Side-chain replacements in a minibinder against DrrA

The target was the bacterial daunorubicin/doxorubicin resistance ATP-binding protein DrrA: MTALSLSQVSYQYPDTDLPVVKDVTLQISNGMRFGLFGPNGAGKTTLMSLMTGILTPQKGEIKINDITPSDTMKYRRQFGYVPQDFAFYPELTPAENLEFFGAWLGLDDKQIKQQTHHLLSRFGLWDVRNKAVSKFSGGMKRRVNIAIGVMNNPSVLFLDEPTTGVDVQSRIAITEFLLELSLQGTTLIYTSHQLKEAEALCDYIALIDDGKIIACNTLSHLLEKDHVATLEDLFLKLTGKDYRD

The starting design was a minibinder of 72 residues: MDKKYKFLFKVLKKIKNKKNKPLIFQFFLNSDIDFDFDEDDEDDEDFEEKVDEFVDKLEKHVDRFVKKRKKR

Structure prediction before any mutation:
């Protein structure tokens, strides 16, 4: 079954000469760990904005679980979003942040209490649940950021560079949690400019350059087909350009 | 300009605590905003009123949690 489909999707910002996203078609199966990789400026952010429904495609269509973005409330309830930049109140505790977002999402007090306990326990943050997030390490802050994104138990989770800039132990904890979600049926959709994350996080990879998908398959198939050892080498082979983080 | 993007941009300009744009984006994605505004009408007041209502709702939500914390 398809969790996310894009069919011939294009988008051009007002007052620009060329589309930023150019005829993109993608199919992402339920429970898949999918990674969208490309250099900065390749169209990843615009494509993410289209997938989350902030931008409307000028051509093509997008669906999450066969729901279109025109049914806004139903569409939004299909997914959670984990931005690269921290999206929490640093002066609040992790528990207070989760309660804040849970209430905003319309969860009742029982749901909020249960989910907060679950997520903080799973991320090893329960013992510091009463300490302001401003005093947390970067890795602890990243875990709070992810916890907010999954507060509503979404079937699809969008993540923008979820392990960038964290210590080894936090990266392991985050990776293990995301793998657990995937095994429980959550579809994970990563965007990143760091190709090294592909092996740790993803079953299925798309490379994007200049608004176009230039390769899309499992990691092993992509490397074997073109006889390259790394995605950096594949990018160079397909585009004639060095990949730049 | 897309209606949702224009709305978000106006919210970001009006919010008192502007330090965390990803936070405001997160709230926007999790809101139930009616985007059937008629942008071609001369009545810009309806669009601006909805922007003001969202900002007010969000700031009241923040205030509720600040007051709750202070009582602890």
């Amino acid at each position: 079954m398809t969790a996310l489909s894009l069919s011939q999707v294009s988008y051009q910002y007002p007052d620009t000469d060329l589309p930023v996203v150019k005829d993109v078609t993608l199919q992402i199966s339920n429970g898949m760990r999918f990674g969208l990789f490309g250099p900065n400026g390749a169209g990843k952010t615009t494509l993410m904005s289209l997938m989350t429904g902030i931008l409307t495609p000028q051509k093509g269509e997008i669906k999450i679980n066969d729901i279109t973005p025109s049914d806004t409330m139903k569409y939004r309830r299909q997914f959670g979003y984990v931005p690269q930049d921290f999206a929490f109140y640093p002066e609040l505790t992790p528990a207070e942040n989760l309660e804040f977002f849970g209430a905003w999402l319309g969860l009742d007090d029982k749901q909020i209490k249960q989910q907060t306990h679950h997520l903080l326990s799973r991320f090893g943050l329960w013992d510091v649940r009463n300490k302001a997030v401003s005093k947390f390490s970067g890795g602890m802050k990243r875990r709070v950021n992810i916890a907010i994104g999954v507060m509503n138990n979404p079937s699809v989770l969008f993540l923008d560079e979820p392990t960038t800039g964290v210590d080894v132990q936090s990266r392991i904890a985050i990776t293990e949690f995301l793998l657990e979600l995937s095994l429980q049926g959550t579809t994970l959709i990563y965007t990143s400019h760091q190709l090294k994350e592909a092996e740790a996080l993803c079953d299925y990879i798309a490379l994007i350059d200049d608004g176009k998908i230039i390769a899309c398959n499992t990691l092993s198939h992509l490397l074997e087909k073109d006889h390259v050892a790394t995605l950096e080498d594949l990018f160079l082979k397909l585009t004639g350009k060095d990949y730049r983080d | 300009m897309d209606k949702k993007y224009k709305f978000l941009f106006k919210v970001l300009k009006k919010i008192k605590n502007k330090k965390n744009k990803p936070l405001i984006f997160q709230f926007f994605l999790n809101s139930d905003i009616d985007f059937d505004f008629d942008e071609d009408d001369e009545d810009d007041e309806d669009f601006e009123e909805k922007v003001d209502e969202f900002v007010d709702k969000l700031e009241k939500h923040v205030d509720r949690f600040v007051k709750k914390r202070k009582k602890r």

The site on DrrA was largely hydrophobic. Helical residues F100, F101 and W104 and the loop from A87 to Y89 formed one part, I54 and the strand residue Y81 formed another, and the acidic E96 and E99 lay at one edge. The binder's second helix, including L23 and F27, reached across both parts. Its third helix lay against the target's F100 and W104, while its N-terminal end touched L55 and T56. Nothing was measured in the laboratory, and every structure and outcome described here was computed.

The first round combined L29F, in the second helix, with H61I, in the third. With this variant, binding was expected to decrease relative to the starting design. L29 had rested against the target's I54 and Y81, while H61 had packed on F100, A103 and W104 and hydrogen-bonded to the F100 backbone. The variant could not be placed reliably on the target. Phenylalanine is bulkier than leucine, and isoleucine has no side-chain hydrogen-bond donor, but the two effects could not be separated.

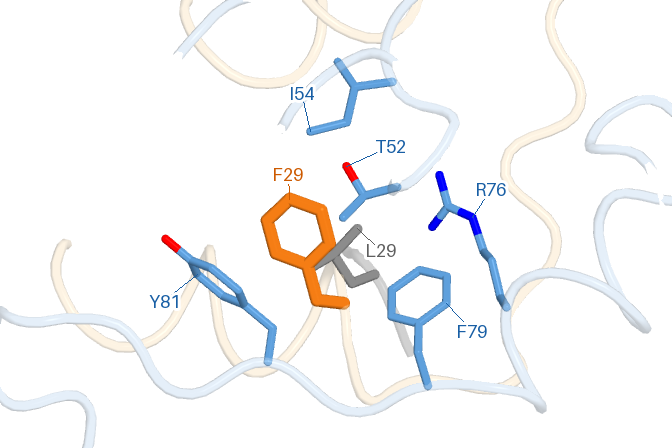
L29F beside target residues I54, R76 and Y81, with the old side chain gray, the new one orange and the target's residues blue. These views use one predicted model apiece and draw its polar contacts as dashes; some don't hold up in repeat predictions, and the text doesn't count them.

Edited by L23I in the second round, the binder was predicted to bind less strongly. L23 had nestled among the target's A87, F88, Y89 and F101, and with isoleucine no dependable pose emerged. The two side chains are isomers, but isoleucine branches next to the backbone, so this position probably selected for shape as well as hydrophobicity.

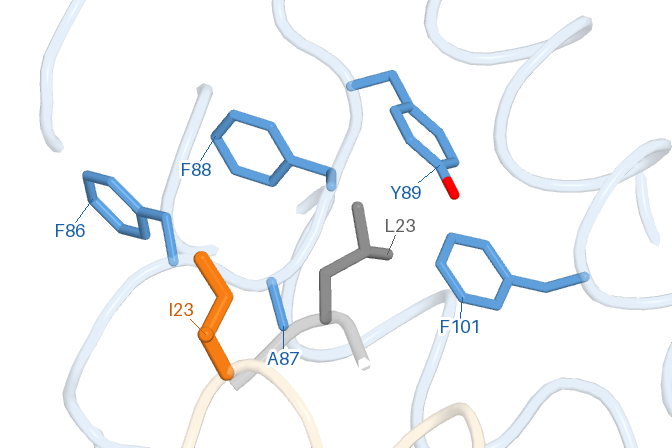
L23I with target residues A87, F88, Y89 and F101.

Carrying V62E, the binder of the third round formed a predicted interaction stronger than that of the running best, still the starting design. In the third helix, valine had packed on the target's Y89 and F100. Glutamate kept the F100 contact and hydrogen-bonded to Y89, which suggested that its methylene groups served the aromatic surface while its carboxylate satisfied the tyrosine hydroxyl. Elsewhere, the binder's K4, K19 and F28 gained contacts with I54, Y89 and R76, respectively, and its D2 lost a hydrogen bond to T56. V62E was carried forward.

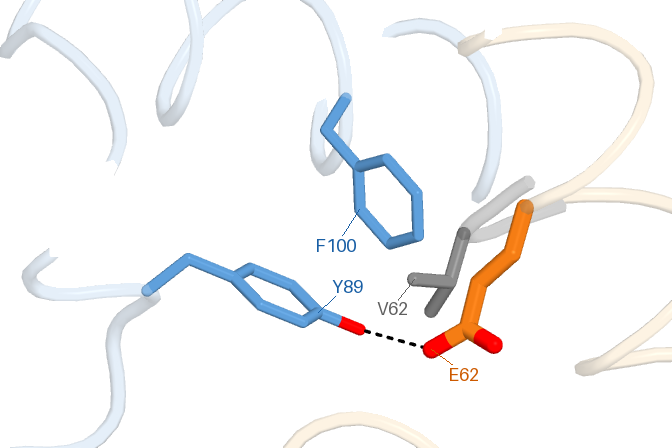
V62E with target residues Y89 and F100.

The fourth round paired K19E with L23V, and binding was expected to fall far below that of the running best. K19, in a binder loop, had lain against the target's Y89, close to the pocket occupied by L23. The modelling found no convincing arrangement for the variant. A charge reversal and a shortened hydrophobic side chain both affected the surroundings of Y89, and either might have contributed.

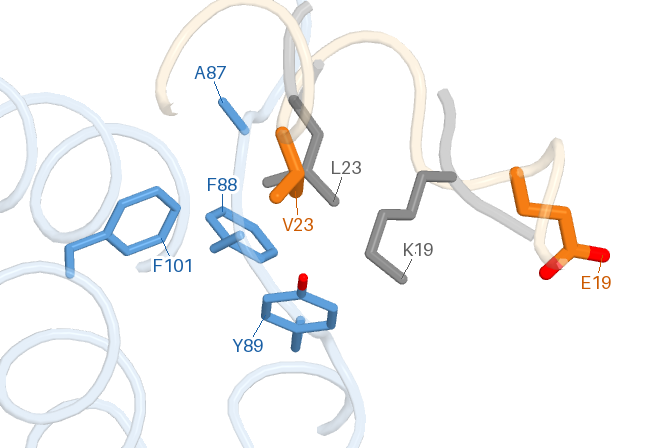
L23V and K19E with target residues A87, F88, Y89 and F101.

With M1N, in the fifth round, the binder was predicted to bind about as strongly as before. The terminal methionine had only grazed the target's P14, and asparagine made no lasting contact, so there was apparently little to lose. The replacement was not kept.

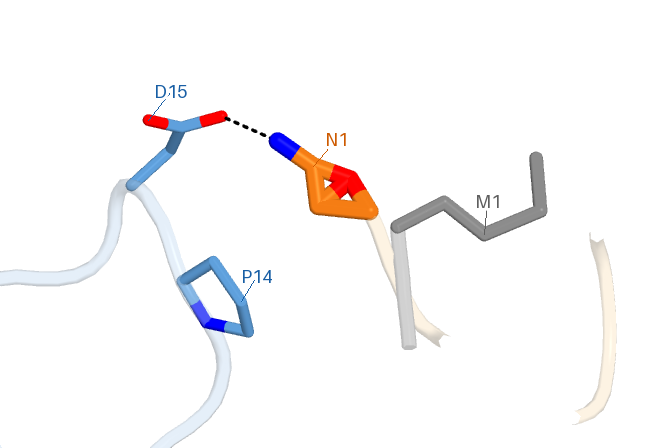
M1N with target residues P14 and D15.

The sixth round introduced L23V with E42S, giving a modelled interaction weaker than that of the running best. Valine still touched the target's A87, F88 and Y89 but no longer reached F101. The binder's P22 gained a contact with A87, and its S31 lost a backbone hydrogen bond to R76. Loop position 42 did not engage the target with either residue, making the shorter side chain at 23 the likelier cause, though it was not tested alone.

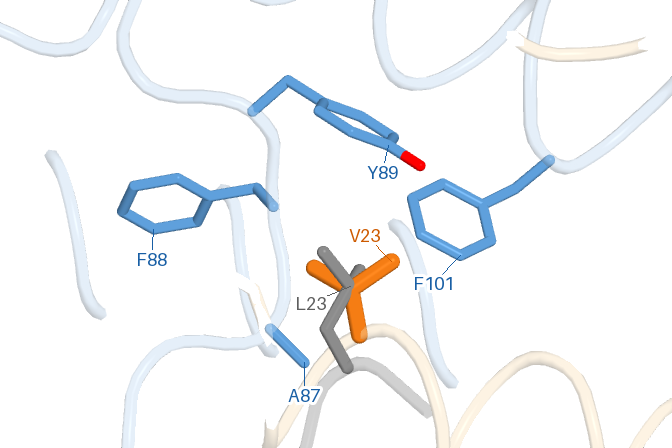
L23V with target residues A87, F88, Y89 and F101.

For S31G, in the seventh round, binding was expected to decrease. S31, just beyond the second helix, had hydrogen-bonded to the target's R76 through both backbone and side chain and had packed on W104. Glycine merely brushed these residues. The binder also lost the packing of F28 on R76 and the backbone hydrogen bond from N30 to W104. Removing the hydroxyl and adding flexibility may have loosened this whole segment.

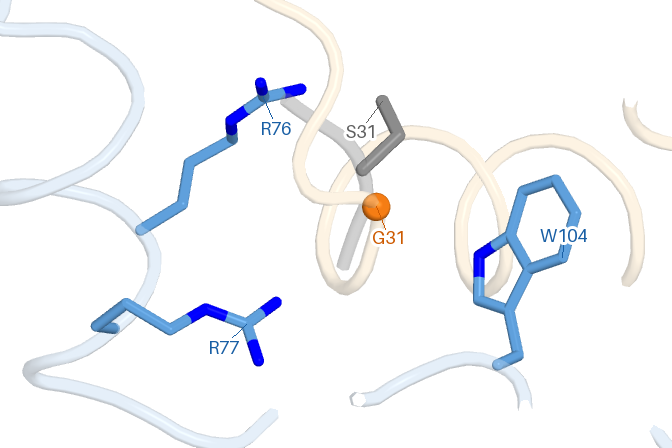
S31G with target residues R76, R77 and W104.

Edited by I33V in the eighth round, the binder was predicted to hold the target about as strongly as the running best. This loop residue hydrogen-bonded to the target's R76 through its backbone, and valine did the same, which probably explained why losing a carbon mattered little. Isoleucine was retained.

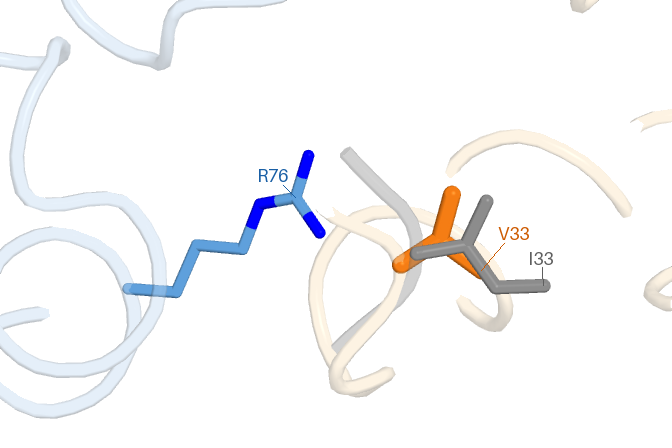
I33V with target residue R76.

Carrying K57T and E62R, the binder of the ninth round formed a much weaker predicted interaction. K57 had packed on the target's W104, and E62 had engaged Y89 and F100. The variant's position on the target was uncertain. Arginine replaced a hydrogen-bond acceptor with a long, positive donor, and threonine is short and less suited to a helix than lysine, but neither could be blamed individually.

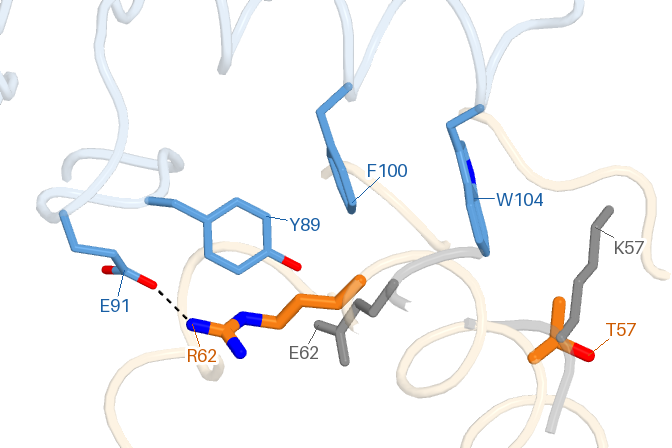
E62R and K57T with target residues Y89, E91, F100 and W104.

With H61F, in the tenth round, binding was expected to stay roughly level with the running best. Phenylalanine preserved the packing on the target's F100, A103 and W104 while giving up histidine's hydrogen bonds to the backbone of F100 and W104. A flat ring thus seemed sufficient here, perhaps with added hydrophobic burial offsetting the lost bonds. Histidine stayed in the design.

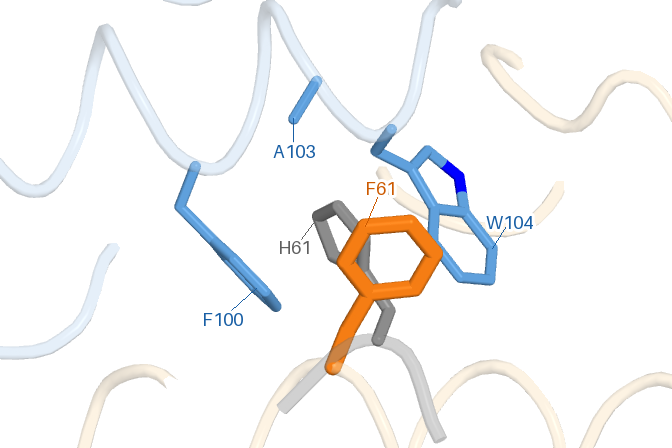
H61F with target residues F100, A103 and W104.

Edited by F27P in the eleventh round, the binder was predicted to bind far less strongly. F27 had packed among the target's Y89, F100, F101 and W104, with a backbone hydrogen bond to W104. No trustworthy complex was obtained with proline. Proline has little reach and lacks the amide hydrogen that a helix normally needs, so it may have distorted the second helix as well as vacating the pocket.

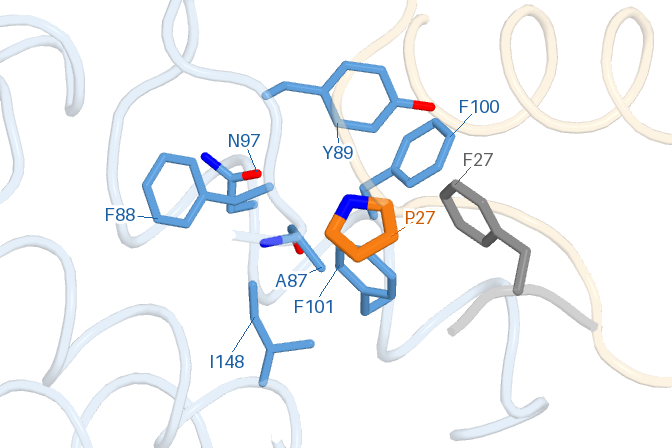
F27P, with the variant laid onto the earlier design's pose, among target residues including Y89, F100 and F101.

The twelfth round tested E62I, and the modelled interaction was far weaker than that of the running best. Glutamate's hydrogen bond to the target's Y89 could no longer form, and the binder had no well-defined placement. That loss was probably only part of the reason, since the equally nonpolar valine had been accommodated in the starting design. The larger isoleucine may also have fitted poorly beside Y89 and F100.

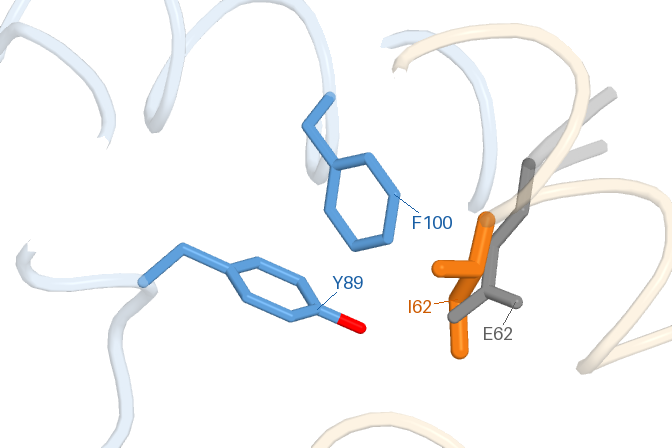
E62I with target residues Y89 and F100.

For Y5Q, in the thirteenth round, binding was expected to increase relative to the running best. Tyrosine, in the first helix, had packed on the target's L55, whereas glutamine made no persistent contact. Meanwhile, the binder's D38 gained a hydrogen bond to the backbone of T56. Removing the ring may have let the loop bearing D38 settle against the target, although the contacts at position 5 did not themselves explain the gain. Y5Q was carried forward.

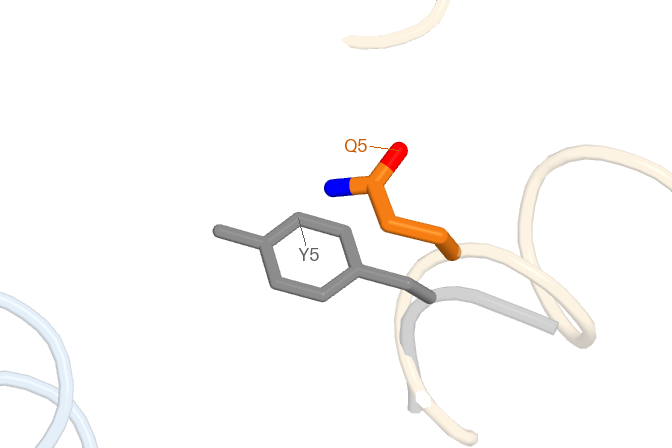
Y5Q, with the old binder laid onto the new pose and no target residue near enough to be drawn.

With L23F and D32E, in the fourteenth round, the binder was predicted to bind much less strongly. Phenylalanine touched the target's A87 and Y89 but lost F88, while loop position 32 packed on M73 with either acid. The binder's K19, N20 and P22 lost their contacts with Y89, F86 and P83, respectively, and new N-terminal contacts with G53 and L55 evidently did not compensate. The pattern suggested that the ring displaced its neighbours, though a contribution from D32E was not excluded.

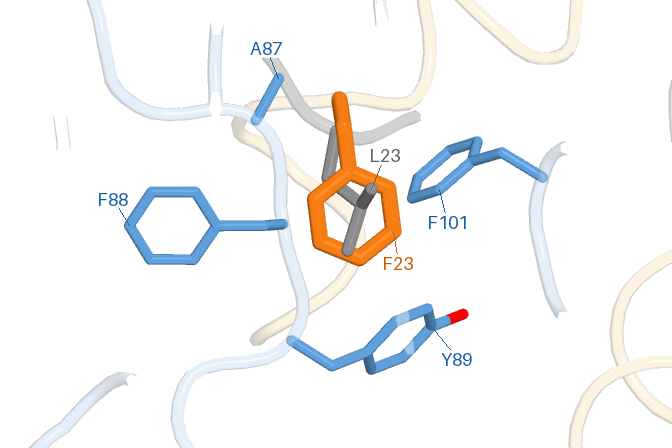
L23F with target residues A87, F88, Y89 and F101.

Carrying F27L and N30T, the binder of the fifteenth round formed a stronger predicted interaction than the running best. Leucine gave up the target's Y89 and F100 but kept F101, W104 and the backbone hydrogen bond to W104. Threonine stayed against L105, lost F101, and hydrogen-bonded to W104 through its side chain, where asparagine had used its backbone. The binder also gained packing of Q26 on A87 and hydrogen bonds from D34 to T72 and D36 to T56, while the P22 contact with P83 and the K57 contact with W104 disappeared. The more compact pair may have let the helix seat differently, but neither replacement could be credited alone. Both were kept.

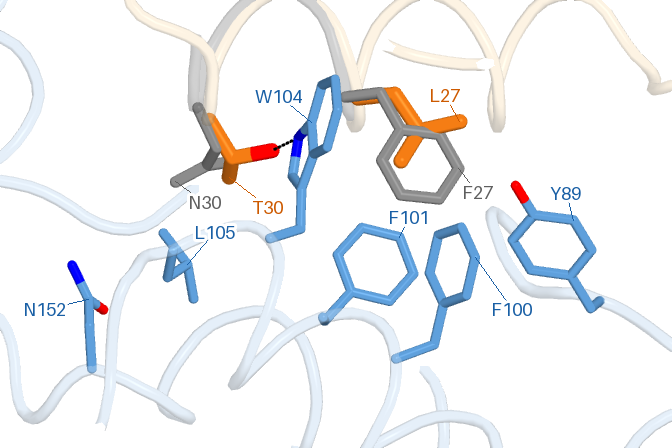
F27L and N30T with target residues Y89, F100, F101, W104 and L105.

The best design overall therefore carried Y5Q, F27L, N30T and V62E. Its interface was modelled with confidence, and it was predicted to bind far better than the starting design: MDKKQKFLFKVLKKIKNKKNKPLIFQLFLTSDIDFDFDEDDEDDEDFEEKVDEFVDKLEKHEDRFVKKRKKR

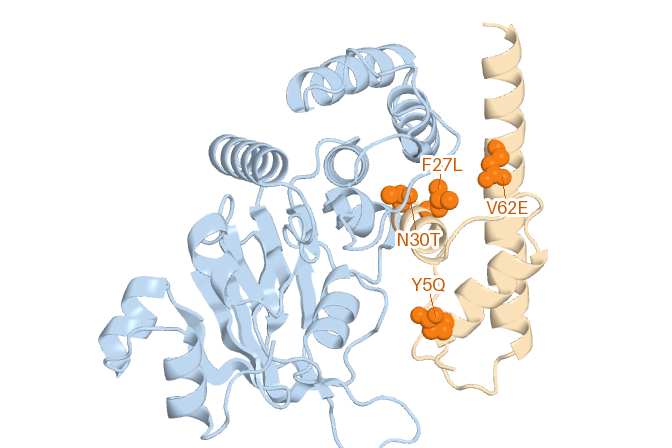
The whole final complex, with the target pale blue, the binder pale orange and the side chains that differ from the start as orange spheres.

Taken together, the predictions favored a hydrophobic second helix bordered by well-placed polar groups. Binder position 23 preferred leucine against the target's A87, F88, Y89 and F101, and every variant with isoleucine, valine or phenylalanine there fared worse. Leucine at 27 and threonine at 30 were favored as a pair beside F101, W104 and L105. The binder's F25, F28 and L29 covered I54, and its Q26 bonded to the Y81 backbone, although none was varied alone. In the following loop, serine at 31 was favored next to R76, and D34, D36 and D38 supplied hydrogen bonds to T72 and T56.

On the third helix, the predictions favored glutamate at 62 to meet the target's Y89, and a ring at 61, either histidine or phenylalanine, against F100 and W104. The basic binder residues 68, 69 and 72, which were never varied, paired with the target's D109, E96 and E99. Glutamine was preferred to tyrosine at binder position 5, and positions 1 and 33 tolerated the replacements tried. The changes to avoid were reshaping L23, proline at 27, glycine at 31, and isoleucine at 62, with arginine at 62 also suspect.